# Substitutions in an antibody Fv and their predicted effects on binding

The target was a dinitrogenase iron-molybdenum cofactor biosynthesis domain-containing protein from Campylobacterales.

Target sequence: MIVFPVKTNKENASVSPLFGKAKYFAFYDGETVKIEANPYNKGSMIIDWFLSKGVDKIVIKEMGIKPFNKLKNTNIKVLYAGDDKVTTNEVIENFENNTLKLISEEELLIIVKNHKGAKAH

Starting Fv: VH: QVQLQQWGAGLLKPSETLSLTCAVYGGSFSDYTYSWIRQPPGKGLEWIGEIDDDGNTYYNPSLKSRVTISVDTSKNQFSLKLSSVTAADTAVYYCARRLFEIDEVIPENWGQGTLVTVSS VL: DVVMTQSPLSLPVTPGEPASISCRSSQSYVGYDSGNVVDWYLQKPGQSPQLLIYLNSKRVSGVPDRFSGSGSGTDFTLKISRVEAEDVGVYYCMQETADIDTFGQGTKVEIK

A model of the two together, with the target as the first chain:
């Protein structure tokens, strides 16, 4: 199962540039997409939530230090959504075609170090 | 402080096109959803539709054939067009901006409202 | 078509007493398999609507903690633990779905 943050709960919503403060997450099990509201305010609780749902891959644009530290203790793989705006359907298509970039721990740490509270006003 | 200001013609004849514009001041225009809501005099709120910052639109099915919402990012503006108006379209029209983020101090902003009257 | 049924439509209250407003959605799923999400608004006399609660239960900063939202599936509730005079106005629920957003009819809260 893969998960990624989305900006709205609308059909084909765009991937959120946020992670811990994203309003919604899309869960894709290989057949259907389920969009759920983020029930938490803390990134580490989000990772535990993903584990409870059987998530093994996440697709992101950014991540904070707390979810990063939690993620390191898991087998969850991190894929990069890219720099451009991308929709739910595009993420799923790219996942099915194996065209999403797998992020190494070193690359993810760079993203985390550049994190400034998840806002680009 | 972020503020939404809206304007447009307030008096229309039947069959004309309602056209309203909403501008965002004191803040960023990107990374938000923009919506239009209306309220007939003495009645409840009706969601008209929204546009996200990628240009995807979502419209109330009862209005979909007559509604266009668009964005002009160079002016920090978004607009509503409602074609073929009738007296039933008489309402106060609101624009609104909604954040994609939790834990914001002000997660949503509304315009002041514009009364649009369609003559009978 | 999604319909939000709000009850009661009129709610006279005595200051200091609790109040409860419920909303029911006609649909639990539209488009993607997303859970229904409800936001709550207050429109005070002569004002634009203001958001109180979003994503079912998250309170907007500055909204008093006497306001709480709860619910899931098709049934949602706004509670005011102790009504104050400044709480008068019309309360609306709004359901966010995969395709559209839909307001309830409104609940007029007034001091009796």
């Amino acid at each position: 199962m893969i998960v990624f943050p989305v900006k709205t709960n609308k059909e084909n919503a765009s991937v959120s540039p946020l992670f811990g403060k994203a309003k919604y997450f899309a869960f894709y099990d290989g057949e259907t997409v389920k969009i759920e509201a983020n029930p938490y305010n803390k990134g580490s609780m989000i990772i535990d939530w993903f584990l409870s749902k059987g998530v093994d891959k996440i697709v992101i644009k950014e991540m904070g230090i707390k979810p990063f530290n939690k993620l390191k203790n898991t087998n969850i793989k991190v894929l990069y959504a890219g720099d451009d705006k991308v929709t739910t359907n595009e993420v799923i298509e790219n996942f099915e075609n194996n065209t999403l970039k797998l992020i190494s721990e070193e690359e993810l740490l760079i993203i985390v170090k550049n994190h400034k509270g998840a806002k680009a006003h | 402080q972020v503020q939404l200001q809206q304007w447009g013609a307030g008096l229309l004849k039947p069959s004309e096109t309602l056209s309203l514009t909403c501008a965002v001041y004191g803040g960023s225009f990107s990374d938000y959803t923009y919506s239009w809501i209306r309220q007939p005099p003495g009645k409840g709120l009706e969601w008209i539709g929204e546009i996200d910052d990628d240009g995807n639109t979502y419209y109330n099915p009862s209005l979909k054939s007559r509604v266009t919402i668009s964005v002009d990012t160079s002016k920090n503006q978004f607009s509503l067009k409602l074609s073929s108006v009738t007296a039933a379209d008489t309402a106060v029209y609101y624009c609104a901006r909604r954040l994609f983020e939790i834990d914001e101090v002000i997660p949503e902003n509304w315009g002041q409202g514009t009364l649009v009257t369609v003559s009978s | 078509d999604v319909v939000m049924t709000q009850s009661p439509l009129s709610l006279p209250v005595t200051p200091g007493e609790p109040a409860s407003i419920s909303c029911r959605s006609s649909q639990s799923y539209v488009g993607y398999d997303s859970g229904n999400v409800v936001d709550w608004y207050l429109q005070k006399p002569g004002q634009s609507p203001q958001l109180l609660i979003y994503l079912n239960s998250k309170r907007v900063s500055g909204v008093p903690d006497r306001f709480s939202g709860s619910g899931s599936g098709t049934d949602f509730t706004l509670k005011i633990s102790r009504v104050e005079a400044e709480d008068v106005g019309v309360y609306y629920c709004m359901q966010e779905t995969a395709d559209i957003d839909t307001f309830g009819q409104g609940t007029k809260v007034e001091i009796k």

All structures and binding outcomes described here were predicted computationally rather than measured.

## 1. LC S34N

Once S34N was introduced into the light chain (LC), the predicted interaction persisted essentially unaltered. Numbering is sequential along each chain. The serine, in CDR-L1, had no consistent target contact, whereas the longer asparagine rested against target E36. That contact brought no evident benefit, and the starting design remained the baseline.

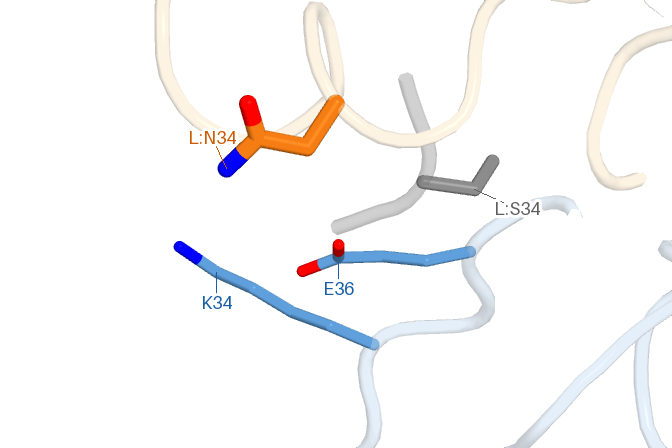
LC S34N near target K34 and E36, with the old binder overlaid on the new pose, the old side chain gray, the new one orange and target residues blue. Each close-up shows one of several predicted models, with close polar atoms joined by dashes; the text goes by what most predictions agree on, which may be fewer bonds.

## 2. LC A98P

For the LC A98P mutant, predicted affinity improved. Alanine and proline made the same backbone-to-backbone hydrogen bond from CDR-L3 to target E11, so the proline ring may have helped by holding the loop in a suitable shape. In the heavy chain (HC), D54 also gained a backbone hydrogen bond to target K85, although HC R98 came close to the similarly charged target K10. This mutant became the baseline.

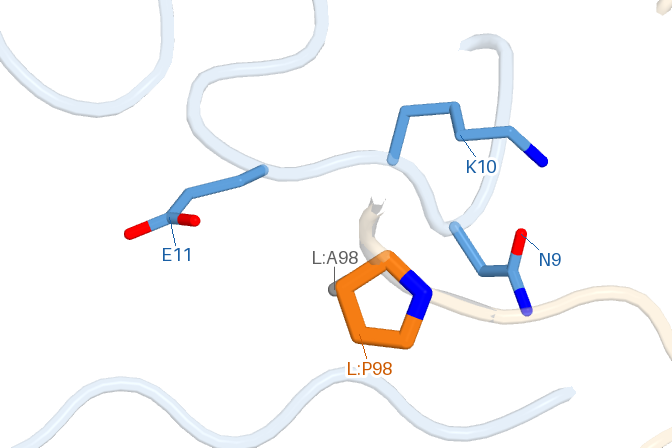
LC A98P with target N9, K10 and E11.

## 3. HC E50P

The HC E50P mutant was predicted to bind less strongly than the baseline. The CDR-H2 glutamate had only grazed target T8 and K10, and proline made no lasting contact. With so little direct contact lost, a plausible explanation is that proline, which lacks an amide hydrogen, disturbed the local backbone. The substitution was discarded.

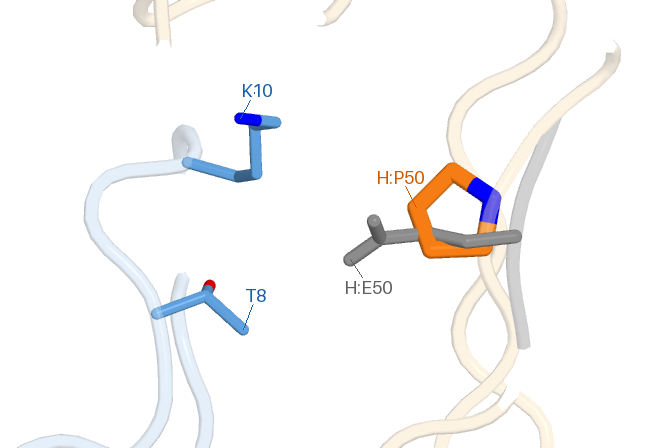
HC E50P with target T8 and K10.

## 4. HC N56I

In the HC N56I mutant, the modelled strength of the interaction was preserved. The CDR-H2 asparagine had hydrogen-bonded to target S14, while the nonpolar isoleucine merely brushed target N12, S14 and T87. HC D54 lost its bond to the same serine, suggesting that neither bond was essential. The baseline was unchanged.

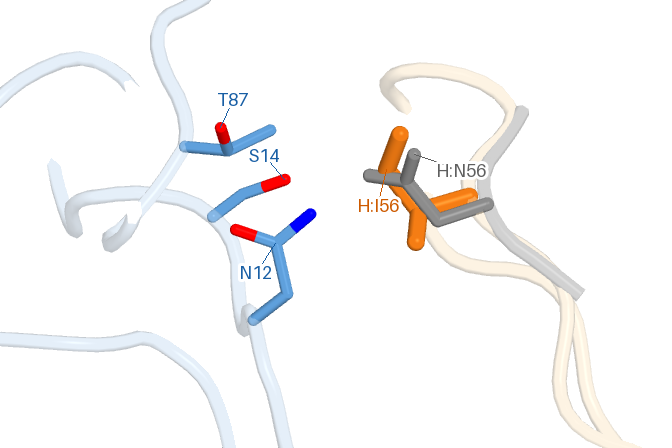
HC N56I with target N12, S14 and T87.

## 5. HC T33V, L99G, E101D and V105N

Adding HC T33V, L99G, E101D and V105N made predicted binding tighter. In CDR-H3, HC G99 retained the backbone hydrogen bond to target K23, and HC D101 lay against target L18 and K21 as glutamate had. HC position 33, in CDR-H1, still skimmed target T8, and HC position 105 still lacked a stable contact.

Nearby, HC D103 settled against target K21, while HC F100 left target P17. These modest shifts did not explain the gain or single out a substitution. All four entered the baseline.

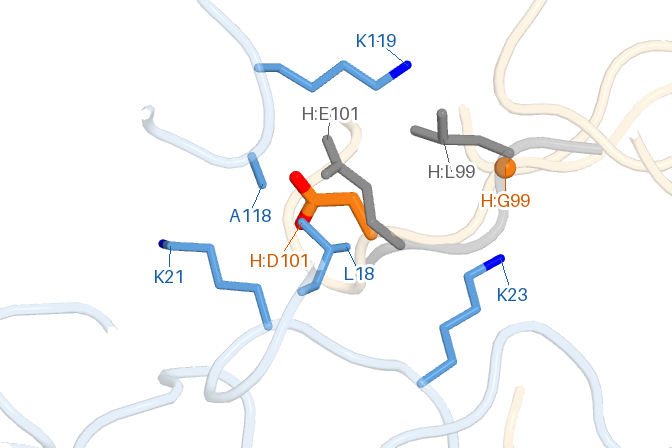
HC E101D and L99G with target L18, K21, K23, A118 and K119.

## 6. HC E50D with LC D33V, L55R and D99E

Once HC E50D and LC D33V, L55R and D99E were introduced, computed binding stayed about the same. Shortening HC E50 removed its packing against target K10, and LC position 33 moved from target K34 to P39. In CDR-L2, LC R55 exchanged leucine's packing against target K23 and Y24 for a hydrogen bond to the target N38 backbone. LC E99 grazed target K10 and escaped the aspartate's closeness to acidic target E11. Gains and losses may have cancelled, and none of the four was kept.

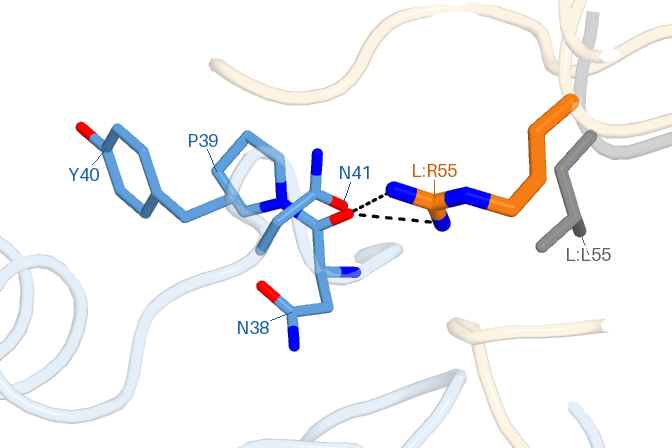
LC L55R with target N38, P39, Y40 and N41, the old binder overlaid on the new pose.

## 7. HC D53S and D101G with LC Y32W and S34R

For the mutant combining HC D53S and D101G with LC Y32W and S34R, predicted affinity declined. HC S53 replaced a salt bridge to target K7 with a hydrogen bond and added a backbone bond to target K85. HC G101 had no side chain to press against target L18 and K21.

In CDR-L1, the bulkier LC W32 lost tyrosine's contacts with target E11, V33 and I35, while LC R34 reached target P39. Lost charge pairing or lost packing could each have contributed. The baseline was retained.

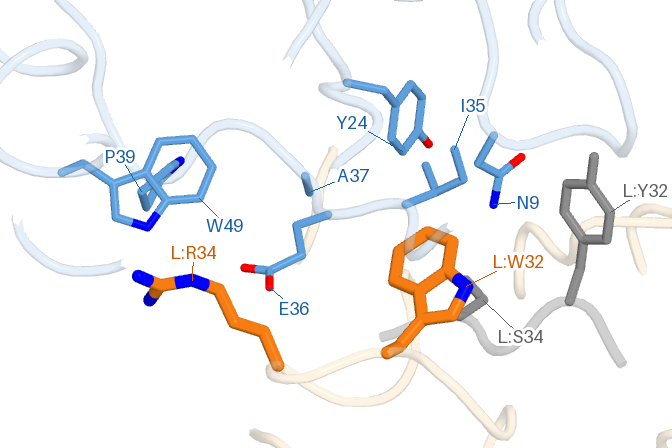
LC Y32W and S34R with target residues including I35, E36 and P39, the old binder overlaid on the new pose.

## 8. HC N56S, F100H and E104Q with LC Y32E

When HC N56S, F100H and E104Q were assessed with LC Y32E, the mutant was predicted to bind less strongly than the baseline. HC S56 lost the hydrogen bond to target S14, and HC Q104 lost a faint contact with target K119. HC H100 kept phenylalanine's contacts and added target P17 and L18.

LC E32 traded aromatic packing for a salt bridge to target K34 and a backbone hydrogen bond to target E36. Both mutants lacking LC Y32 had fared worse, hinting that its ring mattered, although neither isolated it. These substitutions were dropped.

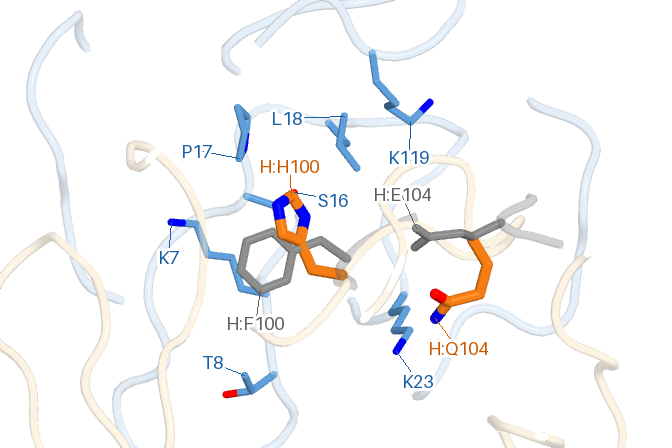
HC F100H and E104Q with target residues including K7, P17, L18, K23 and K119.

## 9. HC Y58N and I102E with LC Y54Q and P98Y

In the mutant carrying HC Y58N and I102E with LC Y54Q and P98Y, the predicted interaction was greatly weakened. Previously, HC Y58 had engaged target K10 and E11, and HC I102 had met target K21, K23 and N41. Framework residue LC Y54 had leaned on target K23, and LC P98 on target E11.

The mutant could not be placed reliably on the target, so its contacts were unknown. Changing several packing residues together may have removed too much support. The baseline stood.

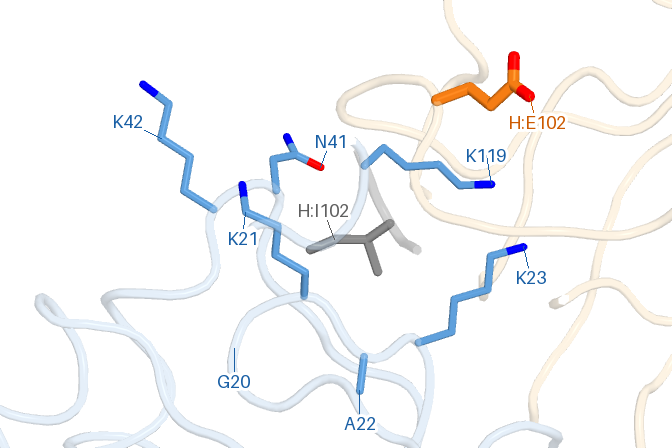
HC I102E overlaid on the earlier design's pose, with target residues including K21, K23 and N41.

## 10. LC T97S

Adding LC T97S was predicted to make binding tighter. Serine, one methyl group smaller, kept the CDR-L3 backbone hydrogen bond to target K10. A close pairing of negative charges disappeared between LC D99 and target E11, but another arose between LC D33 and target E36. The contacts therefore offered no clear explanation. This mutant became the baseline.

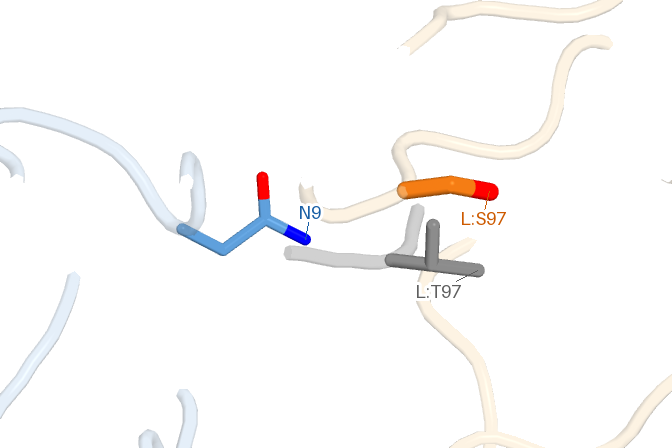
LC T97S with target N9.

## 11. HC E104G

Once HC E104G was introduced, the modelled interaction weakened. Neither residue at this CDR-H3 position held a target contact, so the effect was probably indirect. Glycine may have loosened the loop or removed helpful negative charge near a lysine-rich surface. Elsewhere, HC W47 and E50 lost their packing against target K10, and HC D31 replaced HC D54 in a salt bridge to target K7. The glutamate was kept.

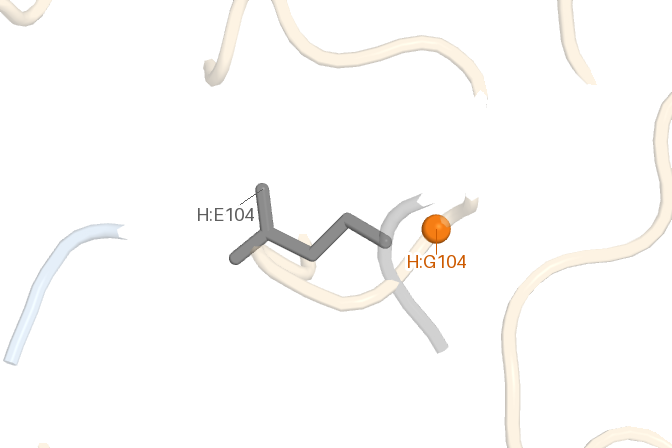
HC E104G, with no target residue near enough to be drawn.

## 12. HC Y58Q, F100G, D101Q and I102Q

For the HC Y58Q, F100G, D101Q and I102Q mutant, computed affinity declined. HC Q58 still met target K10 but lost the hydrogen bond to the target E11 backbone. HC G100 gave up packing against target K7, and HC Q101 and Q102 no longer packed against target K21.

The backbone bonds from HC positions 100 and 102 survived, and HC Q102 added contacts with target K23 and Y40. These apparently did not offset the losses, which included the HC G99 bond to target K23. The mutant was set aside.

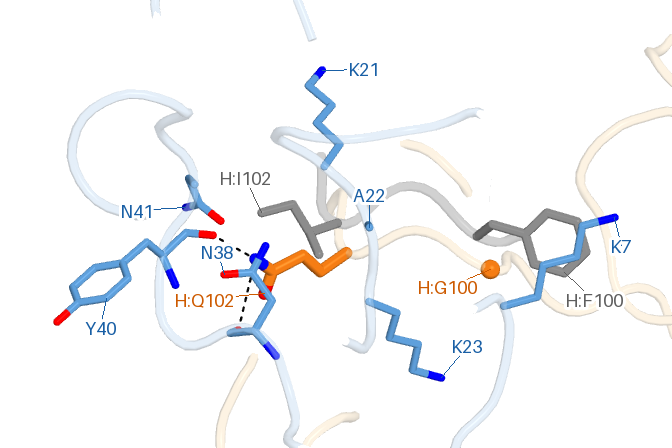
HC I102Q and F100G with target residues including K7, K21, K23, N38 and Y40.

## 13. LC P98M

The LC P98M mutant was expected to bind less strongly than the baseline. Methionine preserved the backbone hydrogen bond to target E11 and added packing there, but HC W47 and E50 parted from target K10, and HC N56 lost its bond to target S14. Proline had now outperformed both a smaller and a larger residue, supporting the inference that its backbone restraint mattered. It stayed in the baseline.

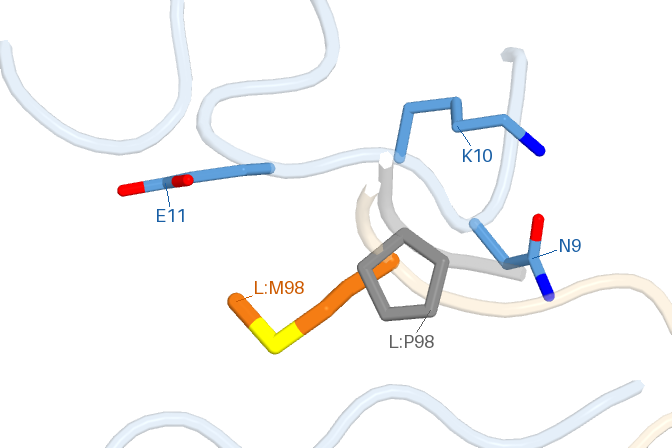
LC P98M with target N9, K10 and E11.

## 14. LC G31R

In the LC G31R mutant, predicted binding strength was preserved. The CDR-L1 glycine had lightly touched target I35 and E36, whereas arginine formed a salt bridge with target E11 and lay against target I35. However, neighbouring LC Y32 shifted to target N9, giving up contacts with target F27, K34 and E36. That exchange may have offset the salt bridge, and the substitution was not adopted.

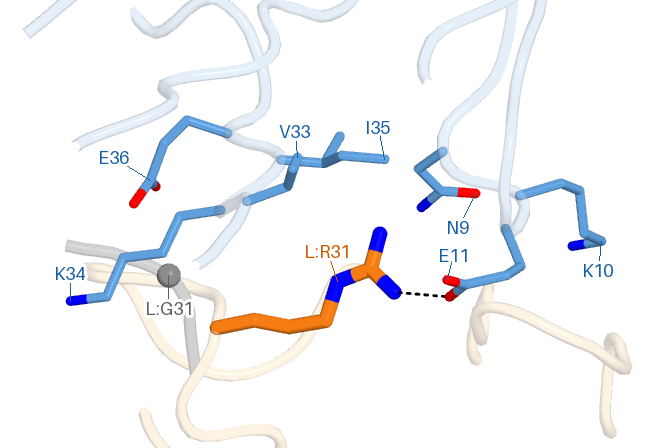
LC G31R with target residues including N9, E11, I35 and E36.

## 15. HC N56K and F100E with LC S97T and I100Q

Adding HC N56K and F100E with LC S97T and I100Q made no appreciable difference to predicted binding. HC K56 exchanged the hydrogen bond to target S14 for packing against target N12. HC E100 maintained both the packing against target K7 and the backbone bond to target K23, suggesting that an aromatic ring was not required. Both LC positions kept their contacts with target K10. Any cost of restoring LC T97 may have been masked by the other substitutions, and the baseline was unchanged.

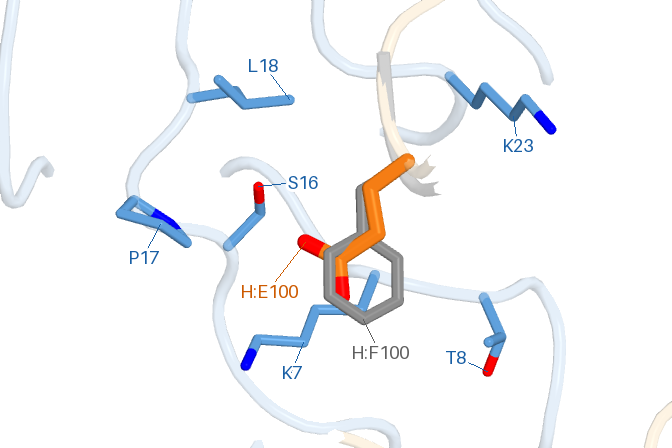
HC F100E with target K7, T8, S16, P17, L18 and K23.

## The resulting design and what the target favors

The best design was mutant 10, which carried HC T33V, L99G, E101D and V105N with LC T97S and A98P. It was predicted to bind far better than the starting Fv, with a confidently modelled interface.

Final Fv: VH: QVQLQQWGAGLLKPSETLSLTCAVYGGSFSDYVYSWIRQPPGKGLEWIGEIDDDGNTYYNPSLKSRVTISVDTSKNQFSLKLSSVTAADTAVYYCARRGFDIDENIPENWGQGTLVTVSS VL: DVVMTQSPLSLPVTPGEPASISCRSSQSYVGYDSGNVVDWYLQKPGQSPQLLIYLNSKRVSGVPDRFSGSGSGTDFTLKISRVEAEDVGVYYCMQESPDIDTFGQGTKVEIK

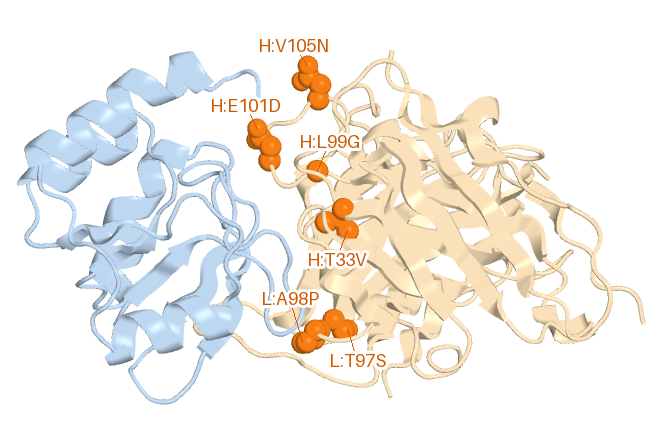
The final complex, with the target pale blue, the binder pale orange and side chains that differ from the start as orange spheres.

The predictions favored acidic and packing residues around the target's lysines. HC D53 and D54 paired with target K7, while LC D101 paired with target K10, which also rested against HC W47, E50 and Y58. CDR-H3 bound target K21 and K23 through its backbone, supported by the side chains of HC F100, D101 and I102. LC Y32 supplied aromatic packing around target F27, K34 and E36, and LC L55 a nonpolar surface for target K23 and Y24.

The clearest individual preferences were serine at LC 97 and proline at LC 98, both of which retained existing backbone bonds. HC 56 tolerated a nonpolar side chain, and extra contacts from LC 31 or 34 brought no predicted gain. The predictions argued against proline at HC 50, glycine at HC 104 and methionine at LC 98. Less certainly, because the substitutions came in groups, they also discouraged replacing LC Y32 or exchanging HC Y58 and I102 for polar, nonaromatic side chains.